Side-chain swaps in an antibody Fv against a copper-binding protein

The binder covers a patch of strands and adjoining loops on a copper-binding protein from Pseudomonadota. This surface mixes methionines, prolines and a tyrosine with polar and charged side chains. All structures and outcomes here come from a predictive model, and none is confirmed by experiment.

Target sequence: MNRWIAALTLATSAVLAAAPAQAQSTDAEVMKIDKPQQKITLKHGEIKNLDMPPMTMVFRVQDAGMLDAVKVGDKVKFDADKVGGQYTVTKLAPAR

Starting heavy-chain and light-chain variable domains: VH: EVTLKESGPALVKPTQTLTLTCTFSGFSLSSSGVGFGWIRQPPGKALEWLANIWSRDKKYYNPSLKNRLTISKDTSKNQVVLTMTNMDPVDTATYYCARGYFSAPDVWGQGTMVTVSS VL: DIQMTQSPSSLSASVGDRVTITCLASEDIDEVLAWYQQKPGKAPKLLIYAAEFLESGVPSRFSGSGSGTDYTLTISSLQPEDFATYYCQQLHSNPRTFGGGTKVEIK

The two are predicted to dock like this:
């Protein structure tokens, strides 16, 4: 009878939810900001989840407030994905 | 400062394998965002992209040629190598290597003309 | 594959003229577009990257613009040394396709 093993197994499965600080976000330099159109141009490194090599590209931003914290010339870390069929910045922060 | 030079045979027979070498100086392959590409241009025609290799050995190929192309790099020799199998007279072109950082290729070799004929 | 339709295929203009060359992409390329100048017997020379950014050492009479699928290279005042063939290239998606070229001849 393995009554105590079953309870222990369920408790340890919840640890998987503590997954991965997105510390592996992509490095970039801000080349241009277009706040009215909610766009940012990034000279970025490889974006692994999108199979994108390093390039300089225009992205939409998921949250317009993201653009208030950065300026042209800043070094940033960012995440991107396809949102509604468009390449979109989902996280953006100064590189620190 | 930064230089690239293509080398390889000027004449290749149909069905043979072409090997082209790009020898470079003035920068490091380990630099973030650096990539090398091969581009060809048939006489009097437009440019055609063939392949790229990036600093972390990620490789990309023109899908129309994917089973014929292999790109590799040798950092100890400062070289990028393109191999193209089963050459045909339609592959007659000037072959260029080029380098880019986070943007379009900004440094090009002078090109090498490859003629494919019996 | 993303097709790049470049127009015109050739043009003639006088020194001092404003010249405009266009490229149409078959789908949105998010401004990942380059312009090159190629003179006979020479490798292409990068002029513009990411649609609008001037490469170092390129004269300021060259400019790029556009977004989405529509892109333009402008030479504000044509000079004798601008006789060349011009190409666009999208680098957004593989294969990294080129336009067919525009031959610019000085009258």
């Amino acid at each position: 009878m393995n009554r105590w093993i079953a309870a222990l197994t369920l408790a340890t499965s919840a640890v998987l939810a503590a997954a991965p600080a997105q510390a592996q976000s992509t490095d970039a330099e801000v080349m241009k900001i277009d706040k009215p159109q909610q766009k940012i141009t990034l000279k970025h490194g490889e974006i692994k989840n999108l199979d994108m090599p390093p390039m300089t590209m225009v992205f939409r931003v998921q949250d317009a407030g993201m653009l208030d914290a950065v300026k042209v010339g800043d070094k940033v870390k960012f995440d991107a994905d396809k949102v509604g069929g468009q390449y979109t910045v989902t996280k953006l922060a100064p590189a620190r | 400062e930064v230089t690239l030079k293509e080398s390889g045979p000027a004449l290749v027979k149909p069905t043979q394998t072409l090997t082209l070498t790009c020898t470079f100086s003035g920068f490091s392959l380990s630099s973030s965002g650096v990539g090398f590409g091969w581009i060809r241009q048939p006489p009097g025609k437009a440019l055609e992209w063939l392949a790229n290799i990036w600093s972390r050995d990620k490789k990309y190929y023109n899908p129309s040629l994917k089973n014929r192309l292999t790109i590799s790099k040798d950092t100890s020799k400062n070289q990028v190598v393109l191999t193209m199998t089963n050459m045909d007279p339609v592959d007659t072109a000037t072959y260029y290597c080029a380098r880019g950082y986070f943007s379009a290729p900004d440094v090009w070799g002078q090109g090498t003309m490859v003629t494919v004929s019996s | 594959d993303i097709q790049m339709t470049q127009s015109p295929s050739s043009l003639s203009a006088s020194v001092g003229d404003r010249v405009t060359i266009t490229c149409l992409a078959s789908e949105d390329i998010d401004e990942v577009l380059a312009w090159y100048q190629q003179k006979p017997g020479k490798a292409p020379k990068l002029l513009i990257y990411a649609a609008e950014f001037l490469e170092s050492g390129v004269p300021s009479r060259f400019s790029g613009s556009g977004s989405g699928t529509d892109y333009t290279l402008t030479i504000s005042s044509l000079q004798p040394e601008d006789f060349a063939t011009y190409y666009c290239q999208q680098l957004h998606s593989n294969p990294r396709t080129f336009g067919g070229g525009t031959k610019v001849e000085i009258k």

Numbering is sequential along each chain and follows no antibody scheme. Each trial is made on, and compared with, the best design so far, called the reference.

Trial 1 swaps H to A at light-chain position 92, in CDR-L3, and ranks lower. The histidine rests against target M57 and Y87, whereas alanine makes no lasting contact. A methyl group is probably too short to reach this hydrophobic pair.

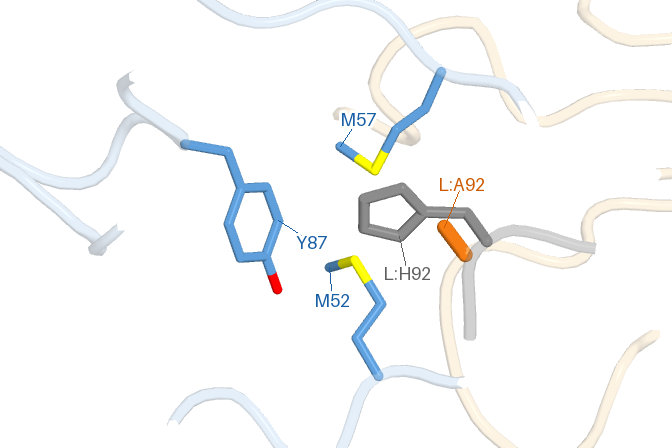
Light-chain H to A at position 92, with the old side chain gray, the new one orange and target M52, M57 and Y87 blue. In every panel, a dashed line is a polar contact in that particular model; only those that persist from model to model count as bonds in the text.

Trial 2, D to N at light-chain position 30, in CDR-L1, ranks higher and becomes the reference. Both residues lie against target M57 and share a backbone hydrogen bond with target V58, so the local contacts do not explain the gain. Shedding a charge beside nonpolar residues may help. Elsewhere, heavy-chain K58 gains a salt bridge to target E46.

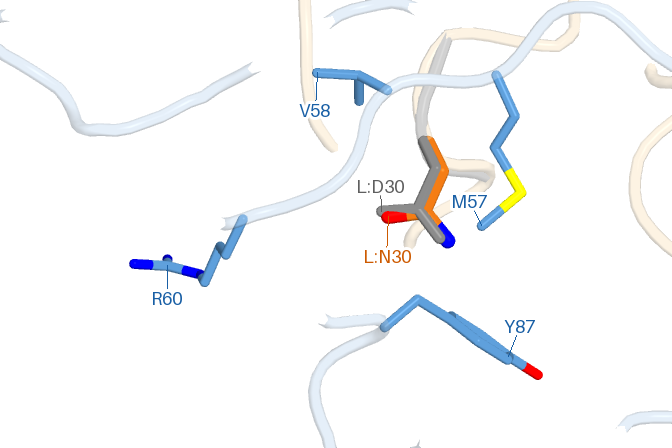
Light-chain D to N at position 30, with target M57, V58, R60 and Y87.

Trial 3 combines heavy-chain Y to D at position 60, F to R at 102 and S to F at 103 with light-chain Y to F at 49. It ranks far lower. The variant cannot be placed reliably on the target, leaving the cause open. In the reference, F102 of CDR-H3 lies against target K43, H44, P54 and M55, where arginine might be repelled by the lysine.

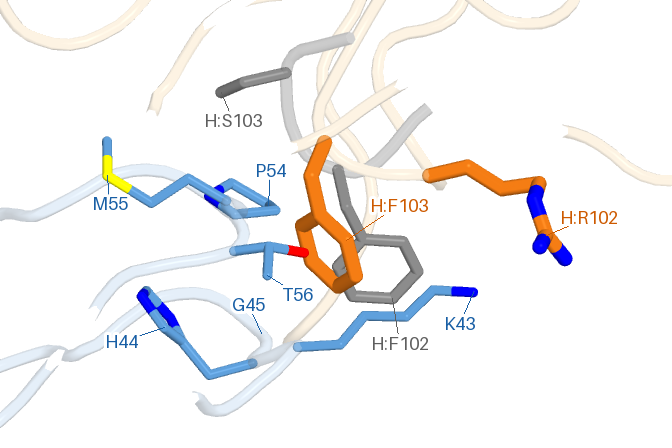
Heavy-chain F to R at position 102 and S to F at 103, with target K43, H44, P54 and T56.

Trial 4 makes heavy-chain K to D at position 58, Y to H at 60 and F to V at 102, plus light-chain F to G at 53, and ranks far lower. No dependable binding arrangement emerges. Aspartate would face target E46 and D51, the acids that K58 pairs with, while glycine removes the ring touching target M31. Any of the swaps could contribute.

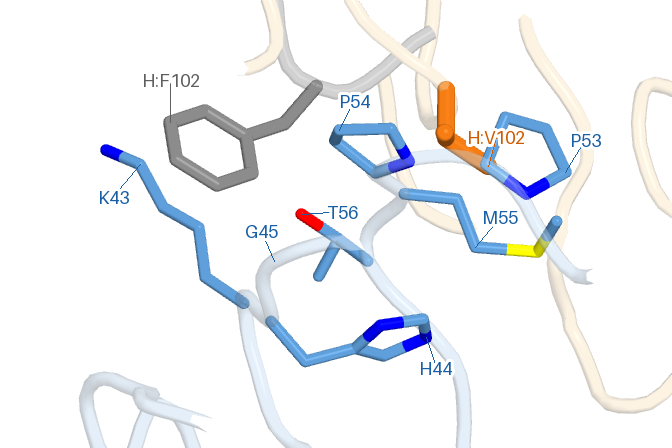
Heavy-chain F to V at position 102, overlaid on the reference pose, with target K43, H44 and P54.

Trial 5 pairs heavy-chain G to N at position 33 with light-chain H to F at 92. It ranks higher, and both swaps enter the reference. N33, in CDR-H1, settles against target P54, which glycine only grazes. F92 reaches target M52 and M57 as well as Y87, plausibly because a nonpolar ring suits methionines. The trial does not separate the two contributions.

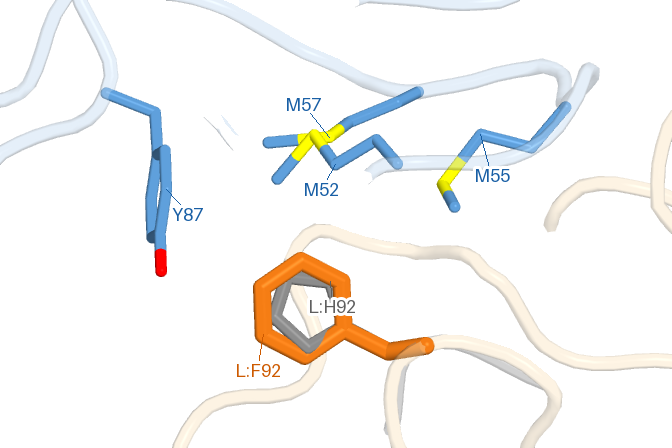
Light-chain H to F at position 92, with target M52, M55, M57 and Y87.

Trial 6, light-chain E to D at position 31 and L to S at 91, ranks about level, so the reference stands. Either acid leans on target V58, and position 91 only skims target M55 before and after. A new salt bridge from heavy-chain R56 to target E46 brings no evident benefit.

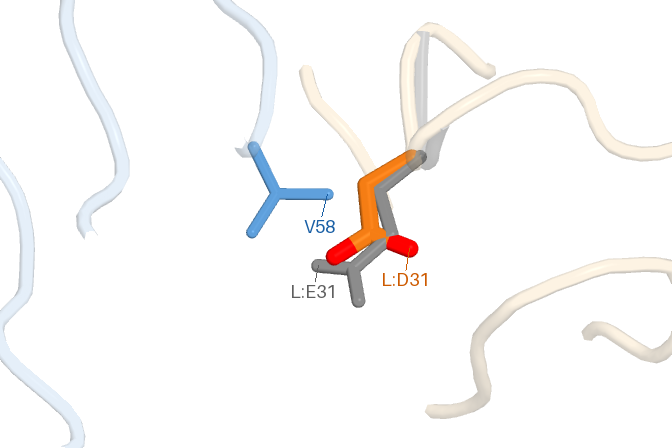
Light-chain E to D at position 31, beside target V58.

Trial 7 joins heavy-chain F to T at position 102 with light-chain V to Y at 32, F to Q at 53 and F to M at 92. The variant ranks far lower. Its placement is uncertain, so no single cause can be assigned. The original light-chain residues together cover target M31, M52, M55 and M57, and reshaping so much packing may spoil the fit.

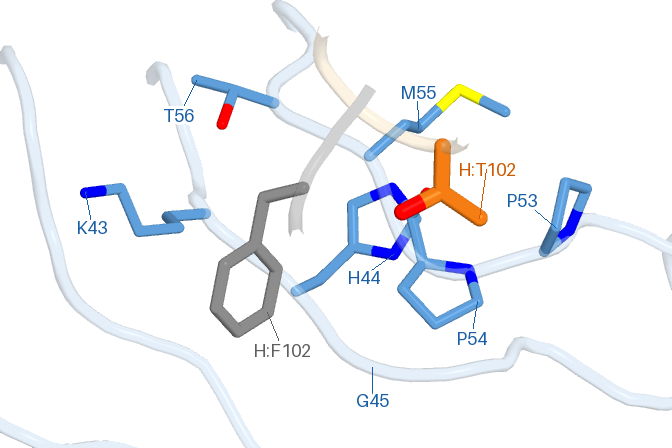
Heavy-chain F to T at position 102, overlaid on the reference pose, with target K43, H44 and P54.

Trial 8 makes light-chain E to D at position 31 alone, and the ranking hardly moves. Contact with target V58 survives the shorter side chain. Read alongside trial 6, this suggests that serine at light-chain position 91 is also neutral. Neither swap is kept.

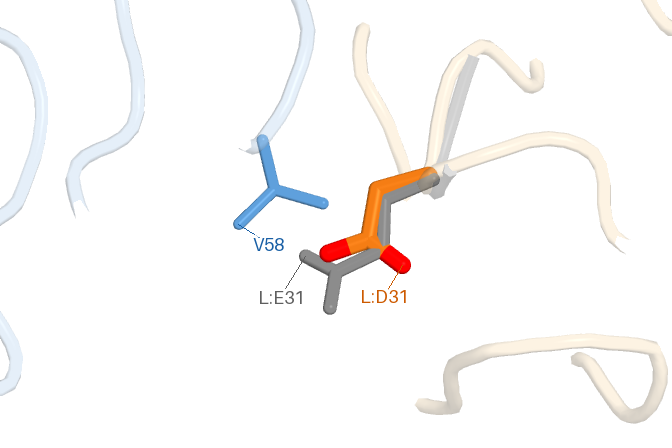
Light-chain E to D at position 31, with target V58.

Trial 9, S to G at heavy-chain position 103, ranks about the same and is not retained. Serine brushes target T56 and glycine brushes target P54, so the hydroxyl appears dispensable.

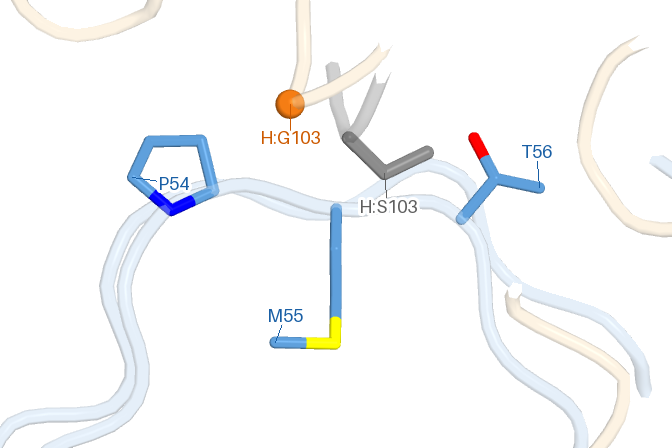
Heavy-chain S to G at position 103, with target P54, M55 and T56.

Trial 10 combines heavy-chain Y to V at position 101 with light-chain V to I at 32, Y to F at 49 and F to Y at 92, and ranks far lower. I32 keeps valine's contacts. Y92 hydrogen-bonds to target K82 but leaves M52 and M57, while heavy-chain F102 loses target K43 and H44. The new polar bond may be poor compensation for lost packing, though no swap is isolated.

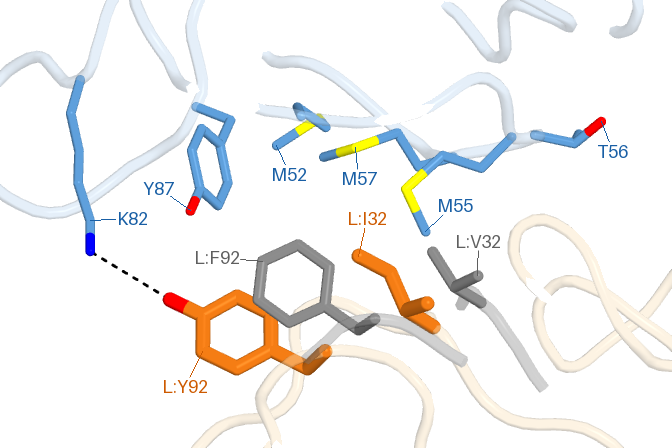
Light-chain F to Y at position 92 and V to I at 32, with target M52, M55, M57, K82 and Y87.

Trial 11 swaps heavy-chain W to L at position 54 and K to F at 58, both in CDR-H2, and ranks lower. Tryptophan's broad ring covers target P53 and P54, whereas leucine scarcely reaches P53. Phenylalanine cannot replace lysine's salt bridge to target D51. Either loss could explain the drop.

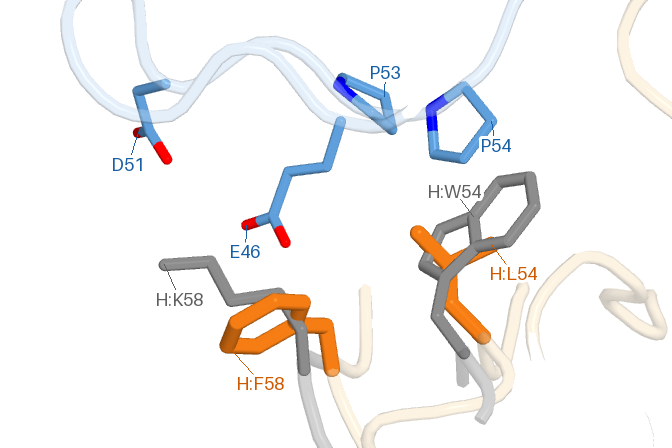
Heavy-chain W to L at position 54 and K to F at 58, with target E46, D51, P53 and P54.

Trial 12, N to D at heavy-chain position 33, ranks on a par with the reference, which stays. Aspartate loses steady contact with target P54 at no apparent cost. This hints that light-chain F92 matters more in trial 5.

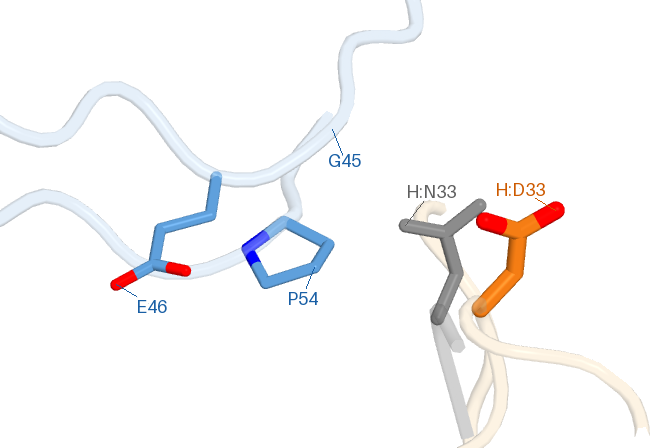
Heavy-chain N to D at position 33, with target G45, E46 and P54.

In trial 13, Y to F at heavy-chain position 101 leaves the ranking essentially unchanged. Both rings only graze target P54, so the hydroxyl seems to add little. The reference keeps tyrosine.

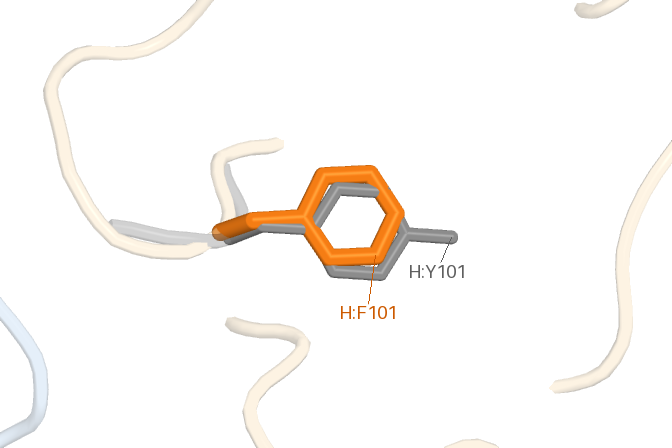
Heavy-chain Y to F at position 101, with no target residue near enough to draw.

Trial 14 makes heavy-chain Y to F at position 60 and F to L at 102, with light-chain N to D at 30 and F to V at 92. It ranks far lower. Contacts thin at every site: position 60 loses target P53, L102 retains only target K43, D30 loses the backbone bond to target V58, and V92 hardly reaches target Y87. The losses plausibly add up.

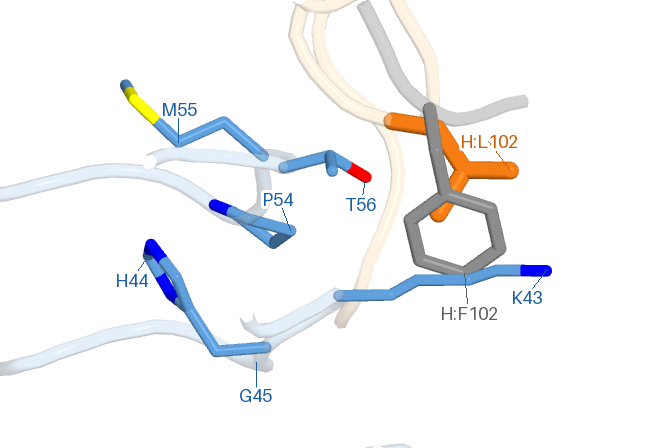
Heavy-chain F to L at position 102, with target K43, H44, P54 and T56.

Trial 15, heavy-chain N to D at position 33 with light-chain V to T at 32, ranks far lower. Since the first swap is neutral alone, threonine is the likely cause. It resembles valine in shape but brings a hydroxyl to target M55 and M57, and close packing fades to glancing contact. Neighboring light-chain N30 and F92 also lose target M57 and M52, respectively.

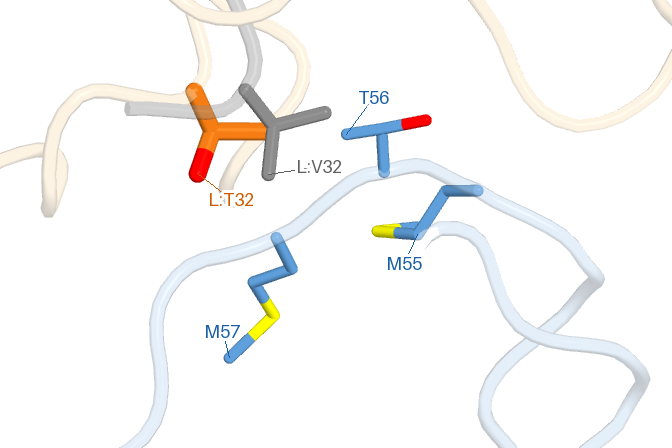
Light-chain V to T at position 32, with target M55, T56 and M57.

Trial 16 pairs heavy-chain Y to W at position 60 with light-chain F to H at 92, and ranks far lower. Tryptophan still meets target P53, while histidine keeps target M57 and Y87 but loses M52. This fits a preference for a nonpolar ring at 92, although the added bulk at 60 may also cost.

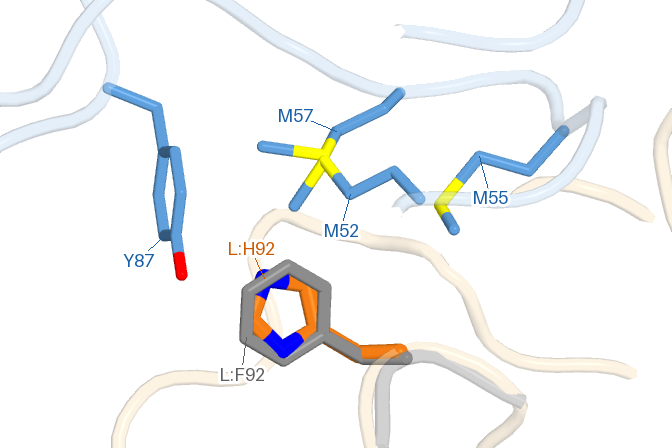
Light-chain F to H at position 92, with target M52, M55, M57 and Y87.

Trial 17 combines heavy-chain R to Y at position 56, F to E at 102 and S to G at 103 with light-chain E to S at 52. It ranks higher, and all four swaps pass into the reference. Y56 removes a positive charge near target K48 and lies against target E46 and P54. E102 rests on target K43, P54 and M55 and makes backbone hydrogen bonds to T56. S52 gives up a salt bridge to target K32, which light-chain E31 takes over. Relieved repulsion and backbone pairing are both plausible causes, while G103 alone is neutral in trial 9.

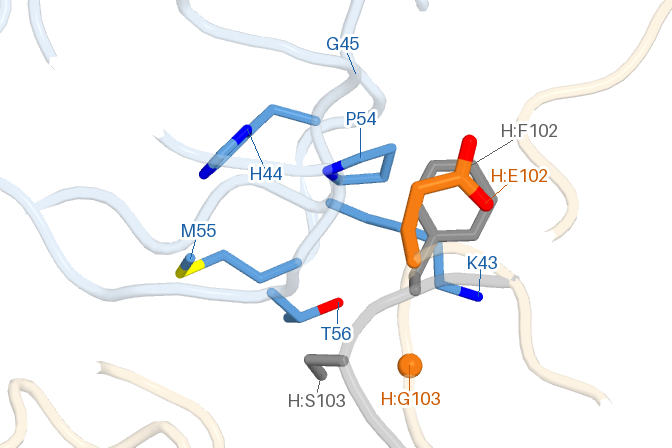
Heavy-chain F to E at position 102 and S to G at 103, with target K43, P54, M55 and T56.

Trial 18 makes heavy-chain S to T at position 31, Y to N at 56 and E to F at 102, plus light-chain L to S at 91. It ranks about level, and the reference holds. N56 trades packing for a hydrogen bond to target E46, and F102 regains target H44 but lacks the bonds to T56. Positions 31 and 91 make little or no contact. Glutamate therefore seems not to be essential at 102.

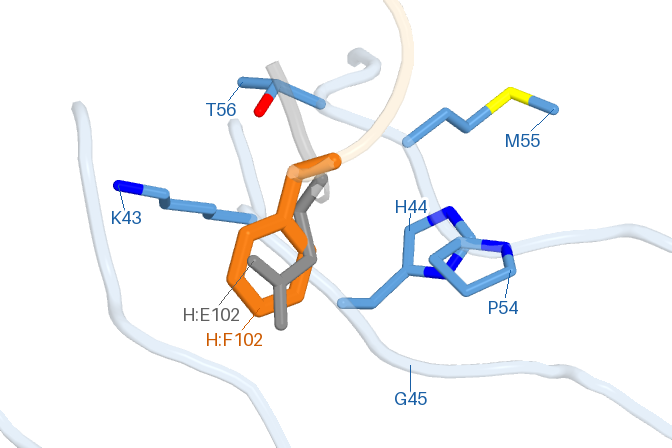
Heavy-chain E to F at position 102, with target K43, H44, P54 and M55.

The best design overall comes from trial 17 and ranks far higher than the start, with a confidently predicted interface. It carries heavy-chain N33, Y56, E102 and G103, and light-chain N30, S52 and F92.

Final sequences: VH: EVTLKESGPALVKPTQTLTLTCTFSGFSLSSSNVGFGWIRQPPGKALEWLANIWSYDKKYYNPSLKNRLTISKDTSKNQVVLTMTNMDPVDTATYYCARGYEGAPDVWGQGTMVTVSS VL: DIQMTQSPSSLSASVGDRVTITCLASEDINEVLAWYQQKPGKAPKLLIYAASFLESGVPSRFSGSGSGTDYTLTISSLQPEDFATYYCQQLFSNPRTFGGGTKVEIK

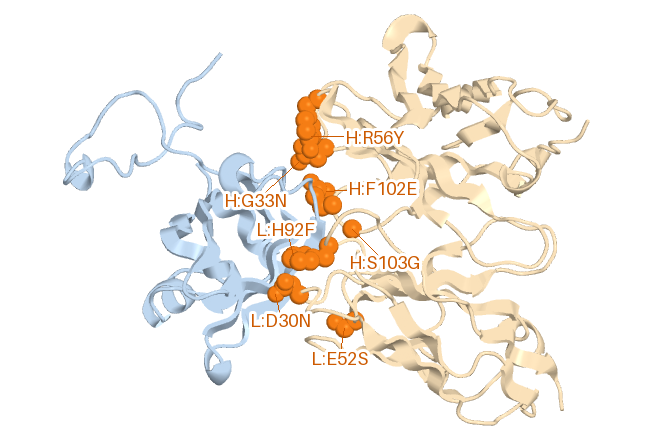
The whole final complex, with the target pale blue, the binder pale orange and side chains differing from the start as orange spheres.

The predictions favor a binder that covers this target's methionines with nonpolar side chains. That means valine at light-chain position 32, against target M55 and M57, and phenylalanine at light-chain position 92, against target M52, M57 and Y87. At light-chain position 30, whose backbone pairs with target V58, neutral asparagine is preferred to aspartate.

Along the target's loops, they favor a broad ring at heavy-chain position 54 over target P53 and P54, with heavy-chain K58 and Y60 meeting target D51. An uncharged residue appears to suit heavy-chain position 56, and either glutamate or phenylalanine serves at heavy-chain position 102. These preferences rest on combined swaps and are less certain.

The clearest things to avoid are a polar side chain at light-chain position 32 and a small or more polar one at 92. Replacing several packing residues together also fares poorly, whereas modest swaps at heavy-chain positions 33, 101 and 103 and light-chain positions 31 and 91 make little predicted difference.